The target is the regulatory protein RecX from Muribaculaceae.

Target sequence: MISKKTEISPDKALERLEALCAKSERCTEEVRRKLYAWRIGPEDIDSIISSLKERRYIDDERFAHAYVRDKWLFSHWGRRKILMGLAAKRIPSDMAKEAVDEEIDQDRYYAGLLHAACARLLRLGGVEAGYEGGTKVLRSLVSAGYEPSLAARAVREAAMQIADEAEVYGGESD

Starting minibinder sequence: MTDEERLKALSRSQLIQMVRAHEGIRELLSEAGQDVEDLTNDEIIEVLIVLVPDPKGKRLLASY

Computed backbone of the complex, before any changes:
């Protein structure tokens, strides 16, 4: 039988994690997964996580707020996908929902959604995208985590804006 | 009457029936983890307005 040596000591693992957490927010589950990958024993994993929490290197509530901002503003995810991502990181559902409610401004959320709907419809040919294009964009926005009714409103509004602009400049004689 | 005006005239049970009769809408809501009974009438109408123009949606709406 071939056994694998532990790659890193518990003290070195703690030091490395402190450095990583100083550079970016991490949650308990992410840290636990790294410690498993470094083959740290279960007792030492618990001790390291307790130390990181006591020293405020990790904080799952703080992580949840940072995660929401990052995924919403830079990855352009809707609320549902953000909540699913937090659940996969074992963030409690009440904590995740509170972070989403606090960090996501509804007006900016809808404006970004409307912008995404417009961009996707234009990529499909604008007015020429037809109802099939509208359906396709709606499905893609729901897949990105946006609520179906809100995404449908945005698709409809985007289609109307594109059609209105085409009518102002449309009548283009061919 | 516009499709929106027709949809706004429907009862809640009629709106839910349209969603349940339309496989594309059921699939969309299922992907989002939503039950149509958890949506308000306005939320149902927003989805129907986008998806009604297909032939299945138009036939369903015309039956009312």

All structures here are modeled, so every effect on binding is a prediction rather than a measurement.

## Step 1: E27D

Once E27D is introduced, the binder is predicted to bind neither more tightly nor more weakly. E27, in helix 3, only grazes target R139, and the shorter aspartate makes no lasting contact. There is apparently little to lose here, and the starting design remains the parent sequence.

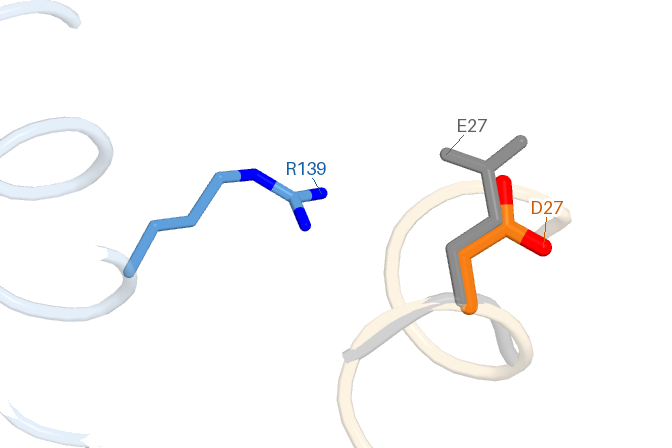
E27D is shown beside target R139, with the old side chain gray, the new one orange and the target blue. These views use one predicted model apiece and draw its polar contacts as dashes; some don't hold up in repeat predictions, and the text doesn't count them.

## Step 2: E4R/A32S

In the E4R/A32S variant, predicted recognition of the target is far poorer. In the parent sequence, E4 of helix 1 forms a salt bridge with target R156, while A32 of helix 3 rests on target P148 and makes a backbone hydrogen bond to target R80. The variant cannot be placed reliably. Charge repulsion or a poorly accommodated hydroxyl could be responsible, but the two cannot be separated.

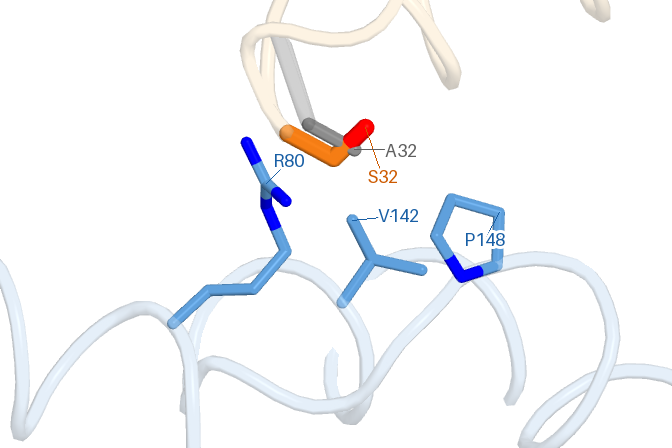
A32S is shown with target R80, V142 and P148.

## Step 3: L28Y

The binder bearing L28Y is expected to engage the target far less tightly than the parent sequence does. L28, in helix 3, nestles against target L138, R139 and V142. Tyrosine yields no dependable model of the complex, suggesting that its large ring and hydroxyl fit this mostly nonpolar patch badly.

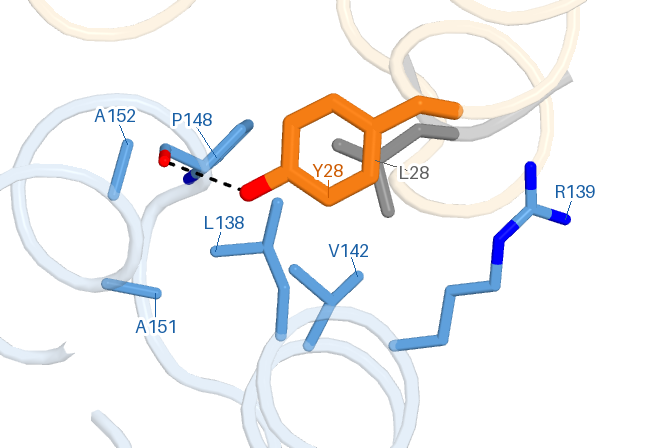
L28Y is shown with target L138, R139, V142 and P148.

## Step 4: E43R/E46D

The prediction for E43R/E46D is a large setback. Both helix 4 glutamates lie against target S149, and E46 also forms a salt bridge with target R153. The variant has no well-defined binding mode. Arginine adds positive charge near a basic surface and aspartate shortens the acid's reach, so either may contribute.

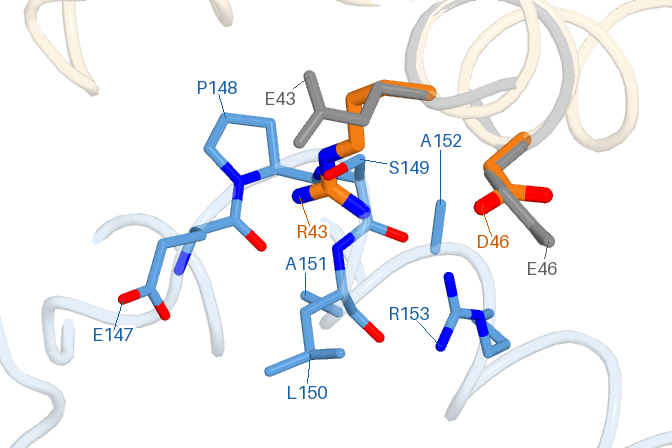
E43R/E46D is overlaid on the parent sequence's pose, near target S149 and R153.

## Step 5: A32W/D54I

Once A32W/D54I is introduced, predicted binding becomes far weaker. The small A32 sits against target P148, and D54, in the loop after helix 4, touches target Y131. Tryptophan plausibly crowds the interface, but with two substitutions and no trustworthy structure, the cause remains open.

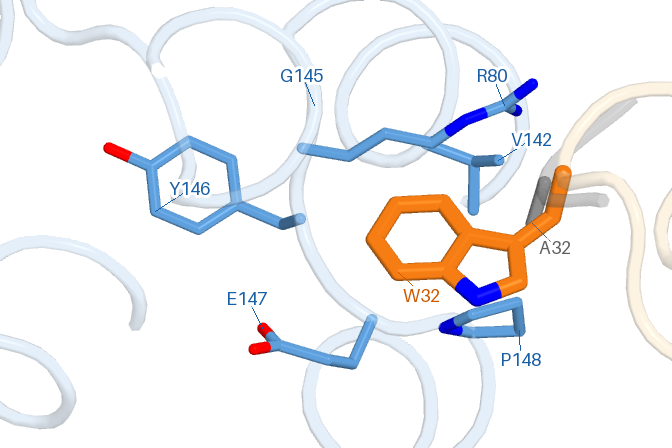
A32W is shown with target R80, V142 and P148.

## Step 6: L28I

In the L28I variant, predicted recognition is intact. Isoleucine keeps leucine's contacts with target L138, R139 and V142 and adds P148, while binder E27 gains a salt bridge to target R139. An aliphatic residue of the same size seems to fit, but brings no clear advantage, and L28 stays.

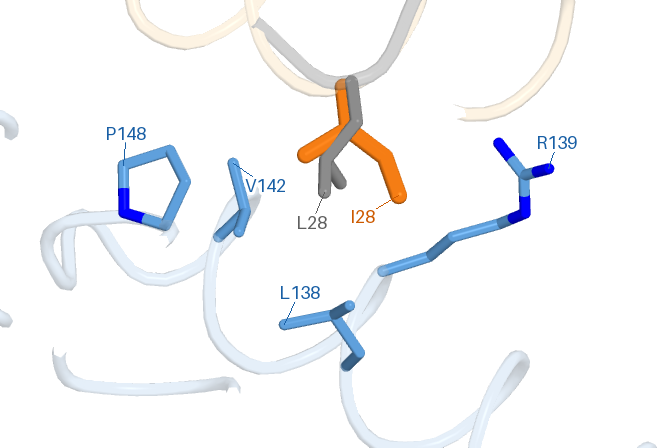
L28I is shown with target L138, R139, V142 and P148.

## Step 7: E31L/I49L

The binder bearing E31L/I49L is predicted to engage the target more tightly than the parent sequence does. In helix 3, position 31 trades a hydrogen bond to target S143 for packing against V142 and S143. In helix 4, L49 lies on target R156, as isoleucine does. Elsewhere, binder E27 gains a salt bridge to target R139, and target R156 gains a salt bridge from binder E46 and packing from binder V50. Neither substitution can be credited alone, and both enter the parent sequence.

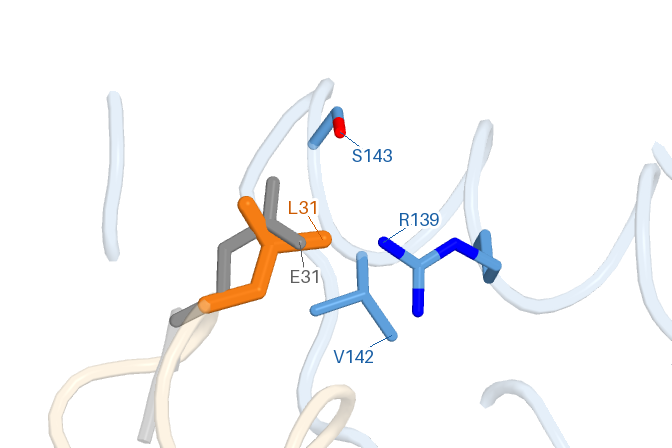
E31L is shown with target R139, V142 and S143.

## Step 8: L28E

For L28E, the computed result is a severe setback. Leucine's packing against target L138, R139 and V142 gives way to a complex too uncertain to interpret. Burying a carboxylate against nonpolar side chains probably costs more than the nearby arginine can repay.

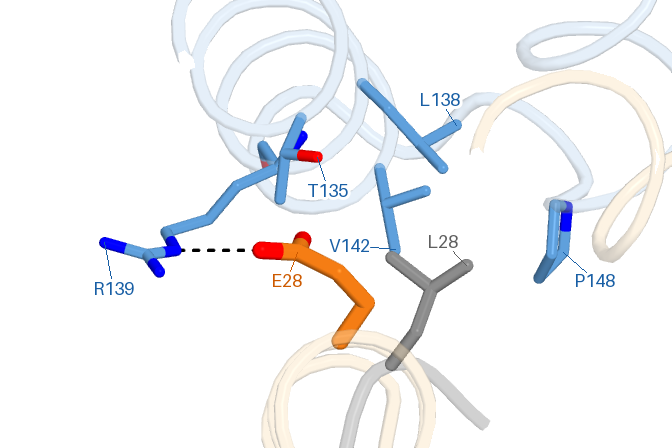
L28E is shown with target L138, R139 and V142.

## Step 9: L51F

Once L51F is introduced, the design becomes a much tighter binder in the prediction. In the parent sequence, L51 of helix 4 contacts target Y131 and T135, whereas phenylalanine contacts T135 and L138. Its broad ring likely covers this hydrophobic surface more fully. F51 is carried forward.

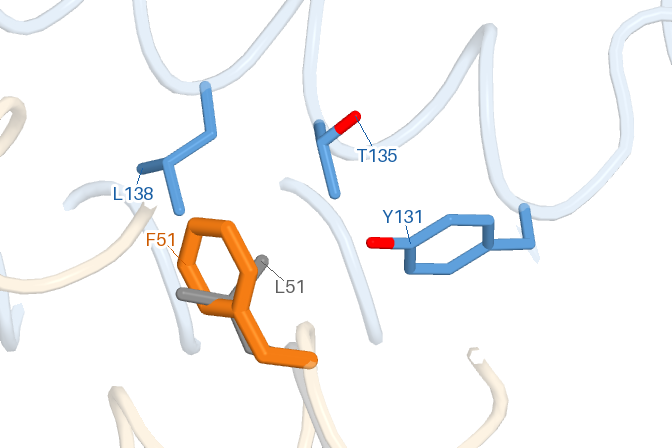
L51F is shown with target Y131, T135 and L138.

## Step 10: G33D

In the G33D variant, modeled recognition is about the same. Either residue at this loop position only brushes target R80, so the added acid forms no salt bridge. Binder L31 loses its packing on target V142 and S143, and binder Q34 its packing on target R80, at no evident cost. Glycine stays.

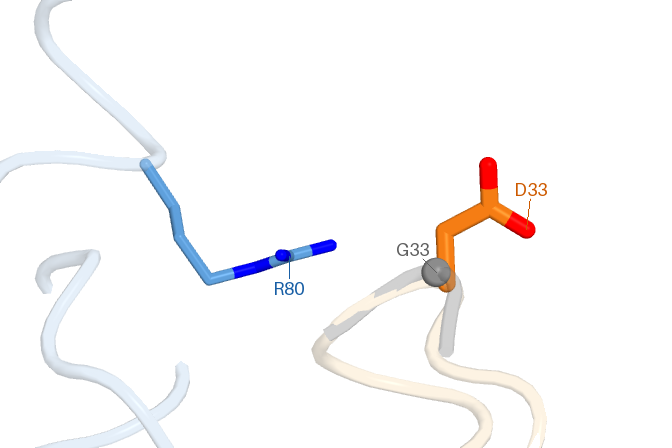
G33D is shown with target R80.

## Step 11: F51I

The binder bearing F51I is expected to engage the target less tightly than the parent sequence does. Where phenylalanine covers target T135 and L138, isoleucine scarcely reaches T135. The smaller, β-branched side chain seems too short, and a new contact between binder P55 and target Y131 does not compensate.

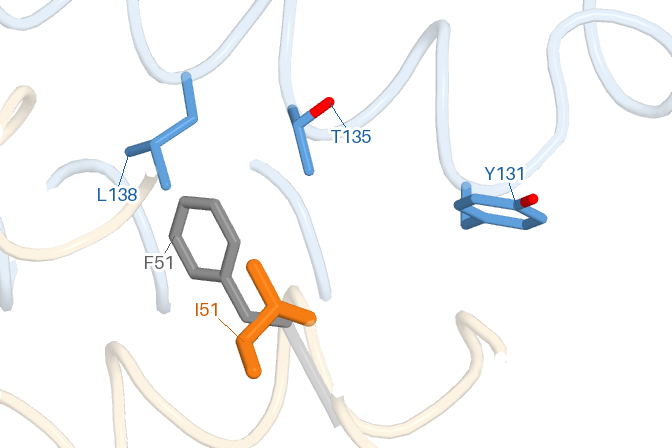
F51I is shown with target Y131, T135 and L138.

## Step 12: E46Y

E46Y amounts to a large predicted setback. E46 lies against target S149 and R153 and pairs its charge with both R153 and R156. Tyrosine gives no credible bound arrangement, probably because a bulky, neutral ring cannot replace those salt bridges.

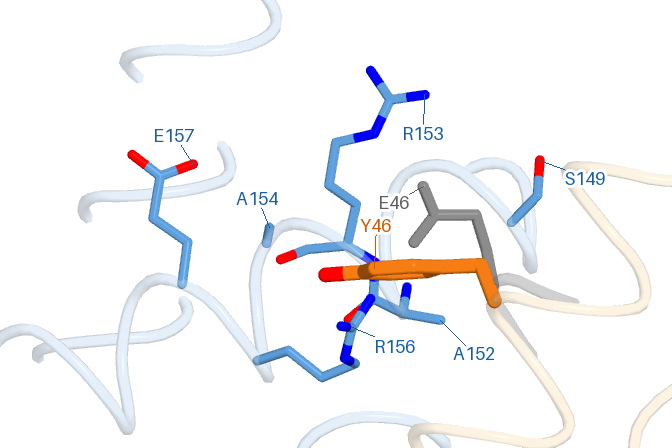
E46Y is overlaid on the parent sequence's pose, near target S149, R153 and R156.

## Step 13: Q34I

Once Q34I is introduced, predicted binding is neither tighter nor weaker. Both side chains at this loop position rest against target R80 and P148, suggesting that the glutamine amide is dispensable. The parent sequence keeps Q34.

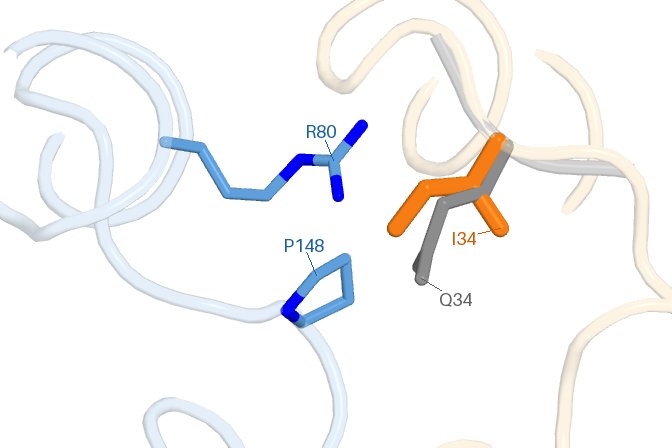
Q34I is shown with target R80 and P148.

## Step 14: A32I/L49F

In the A32I/L49F variant, predicted recognition is far poorer. I32 keeps alanine's contacts and adds packing against target R80 and V142, and F49 still lies on target R156, although binder Q34 loses target P148. These contacts do not explain so large a decline. Strain from either larger side chain is possible.

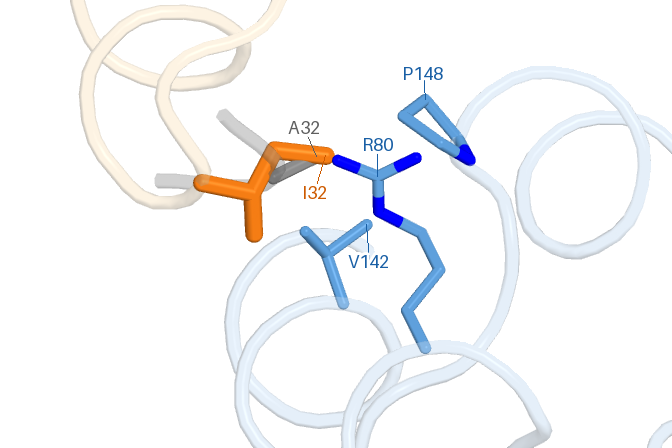
A32I is shown with target R80, V142 and P148.

## Step 15: E43L

The binder bearing E43L is predicted to engage the target far less tightly than the parent sequence does. Leucine still touches target S149 and adds a backbone hydrogen bond to it. Binder P55 gains target Y131, while binder Q34 loses target R80. The contacts offer no clear explanation, but glutamate's charge may complement this arginine-rich face even without a salt bridge.

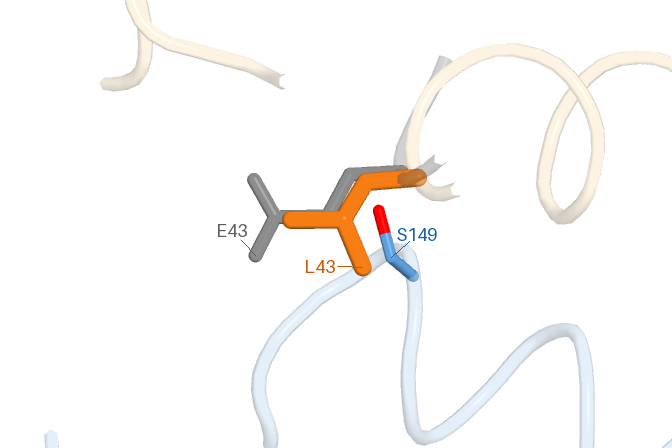
E43L is shown with target S149.

## Step 16: D54G

The prediction for D54G is an improvement. Aspartate packs against target Y131 and hydrogen bonds to it, whereas glycine hardly meets it, so direct contacts do not account for the gain. Glycine may relax the loop or avoid the cost of partly burying a charge. G54 joins the parent sequence.

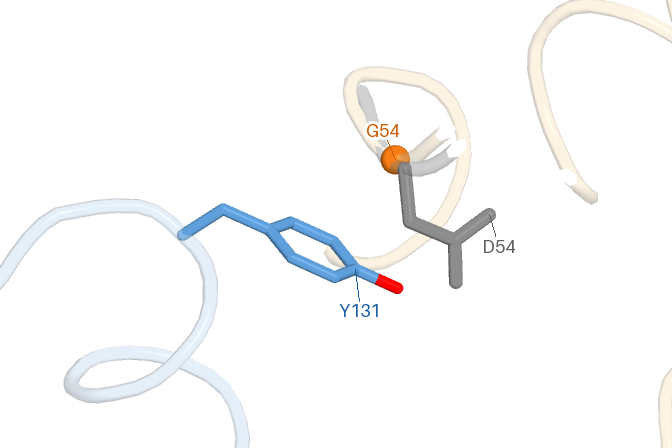
D54G is shown with target Y131.

## Step 17: V50F

Once V50F is introduced, computed binding is essentially unchanged. V50, in helix 4, contacts target L138, A152 and R156, and phenylalanine also reaches G134, T135 and V155. Binder L28 gains target P148, but binder L31 loses target S143 and binder F51 loses target T135. Gains and losses may cancel, and V50 is retained.

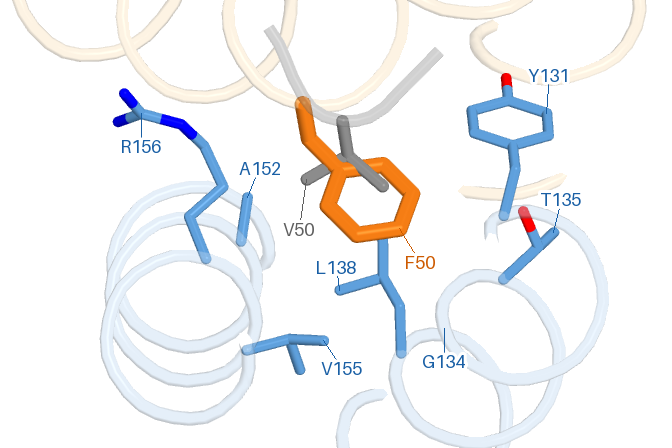
V50F is shown with target T135, L138, A152, V155 and R156.

## Step 18: L31D

In the L31D variant, predicted recognition is preserved. Leucine lies across target R139, V142 and S143, while aspartate holds no steady contact, and binder V50 gains target T135. Packing at position 31 thus appears optional, a caution against assigning the gain in step 7 to E31L alone. L31 stays.

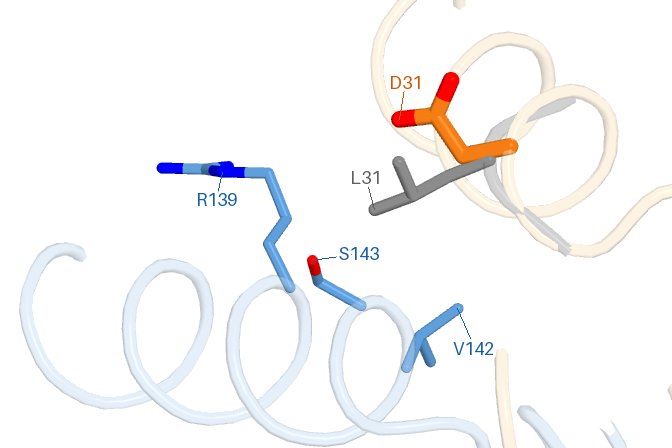
L31D is shown with target R139, V142 and S143.

## Step 19: Y64L

The binder bearing Y64L is expected to engage the target about as tightly as the parent sequence does. Neither residue at the binder's C terminus makes a lasting target contact, which likely explains the indifference. The substitution is not kept.

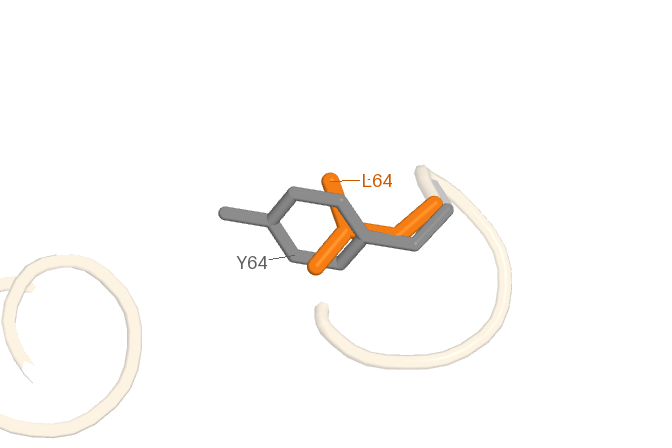
Y64L is shown with no target residue near enough to draw.

## The final sequence

The best design in the series carries E31L/I49L/L51F/D54G and is predicted to bind far better than the starting design.

Final sequence: MTDEERLKALSRSQLIQMVRAHEGIRELLSLAGQDVEDLTNDEIIEVLLVFVPGPKGKRLLASY

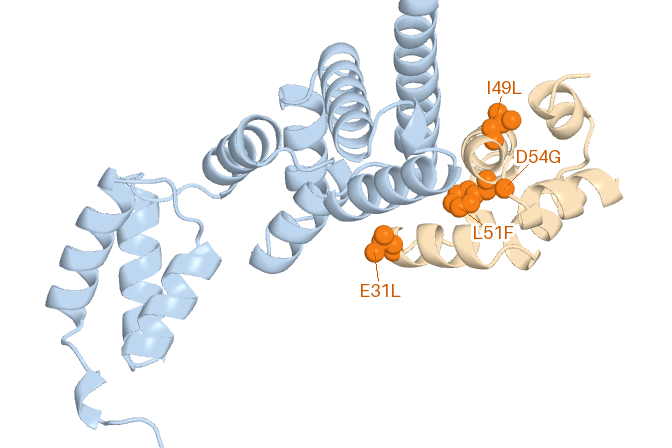
The final complex shows the target in pale blue and the binder in pale orange, with substituted side chains as orange spheres.

The predictions favor a hydrophobic center on binder helices 3 and 4, flanked by acidic residues. Position 28 suits leucine or isoleucine against target L138, R139 and V142, but not tyrosine or glutamate. Position 51 prefers phenylalanine to leucine or isoleucine against target T135 and L138. Binder L29, A32 and V47 gather around target P148, while binder L49 and V50 meet target R156.

The models also favor glutamate at position 46, paired with target R153 and R156, glutamate at 43 beside target S149, and glycine over aspartate at 54. Alanine is the safest choice at 32, although its replacements appear only alongside other substitutions. Positions 27, 31, 33, 34, 50 and 64 tolerate the alternatives tried. The main things to avoid are extra bulk or charge at 28 and loss of the glutamates at 43 and 46.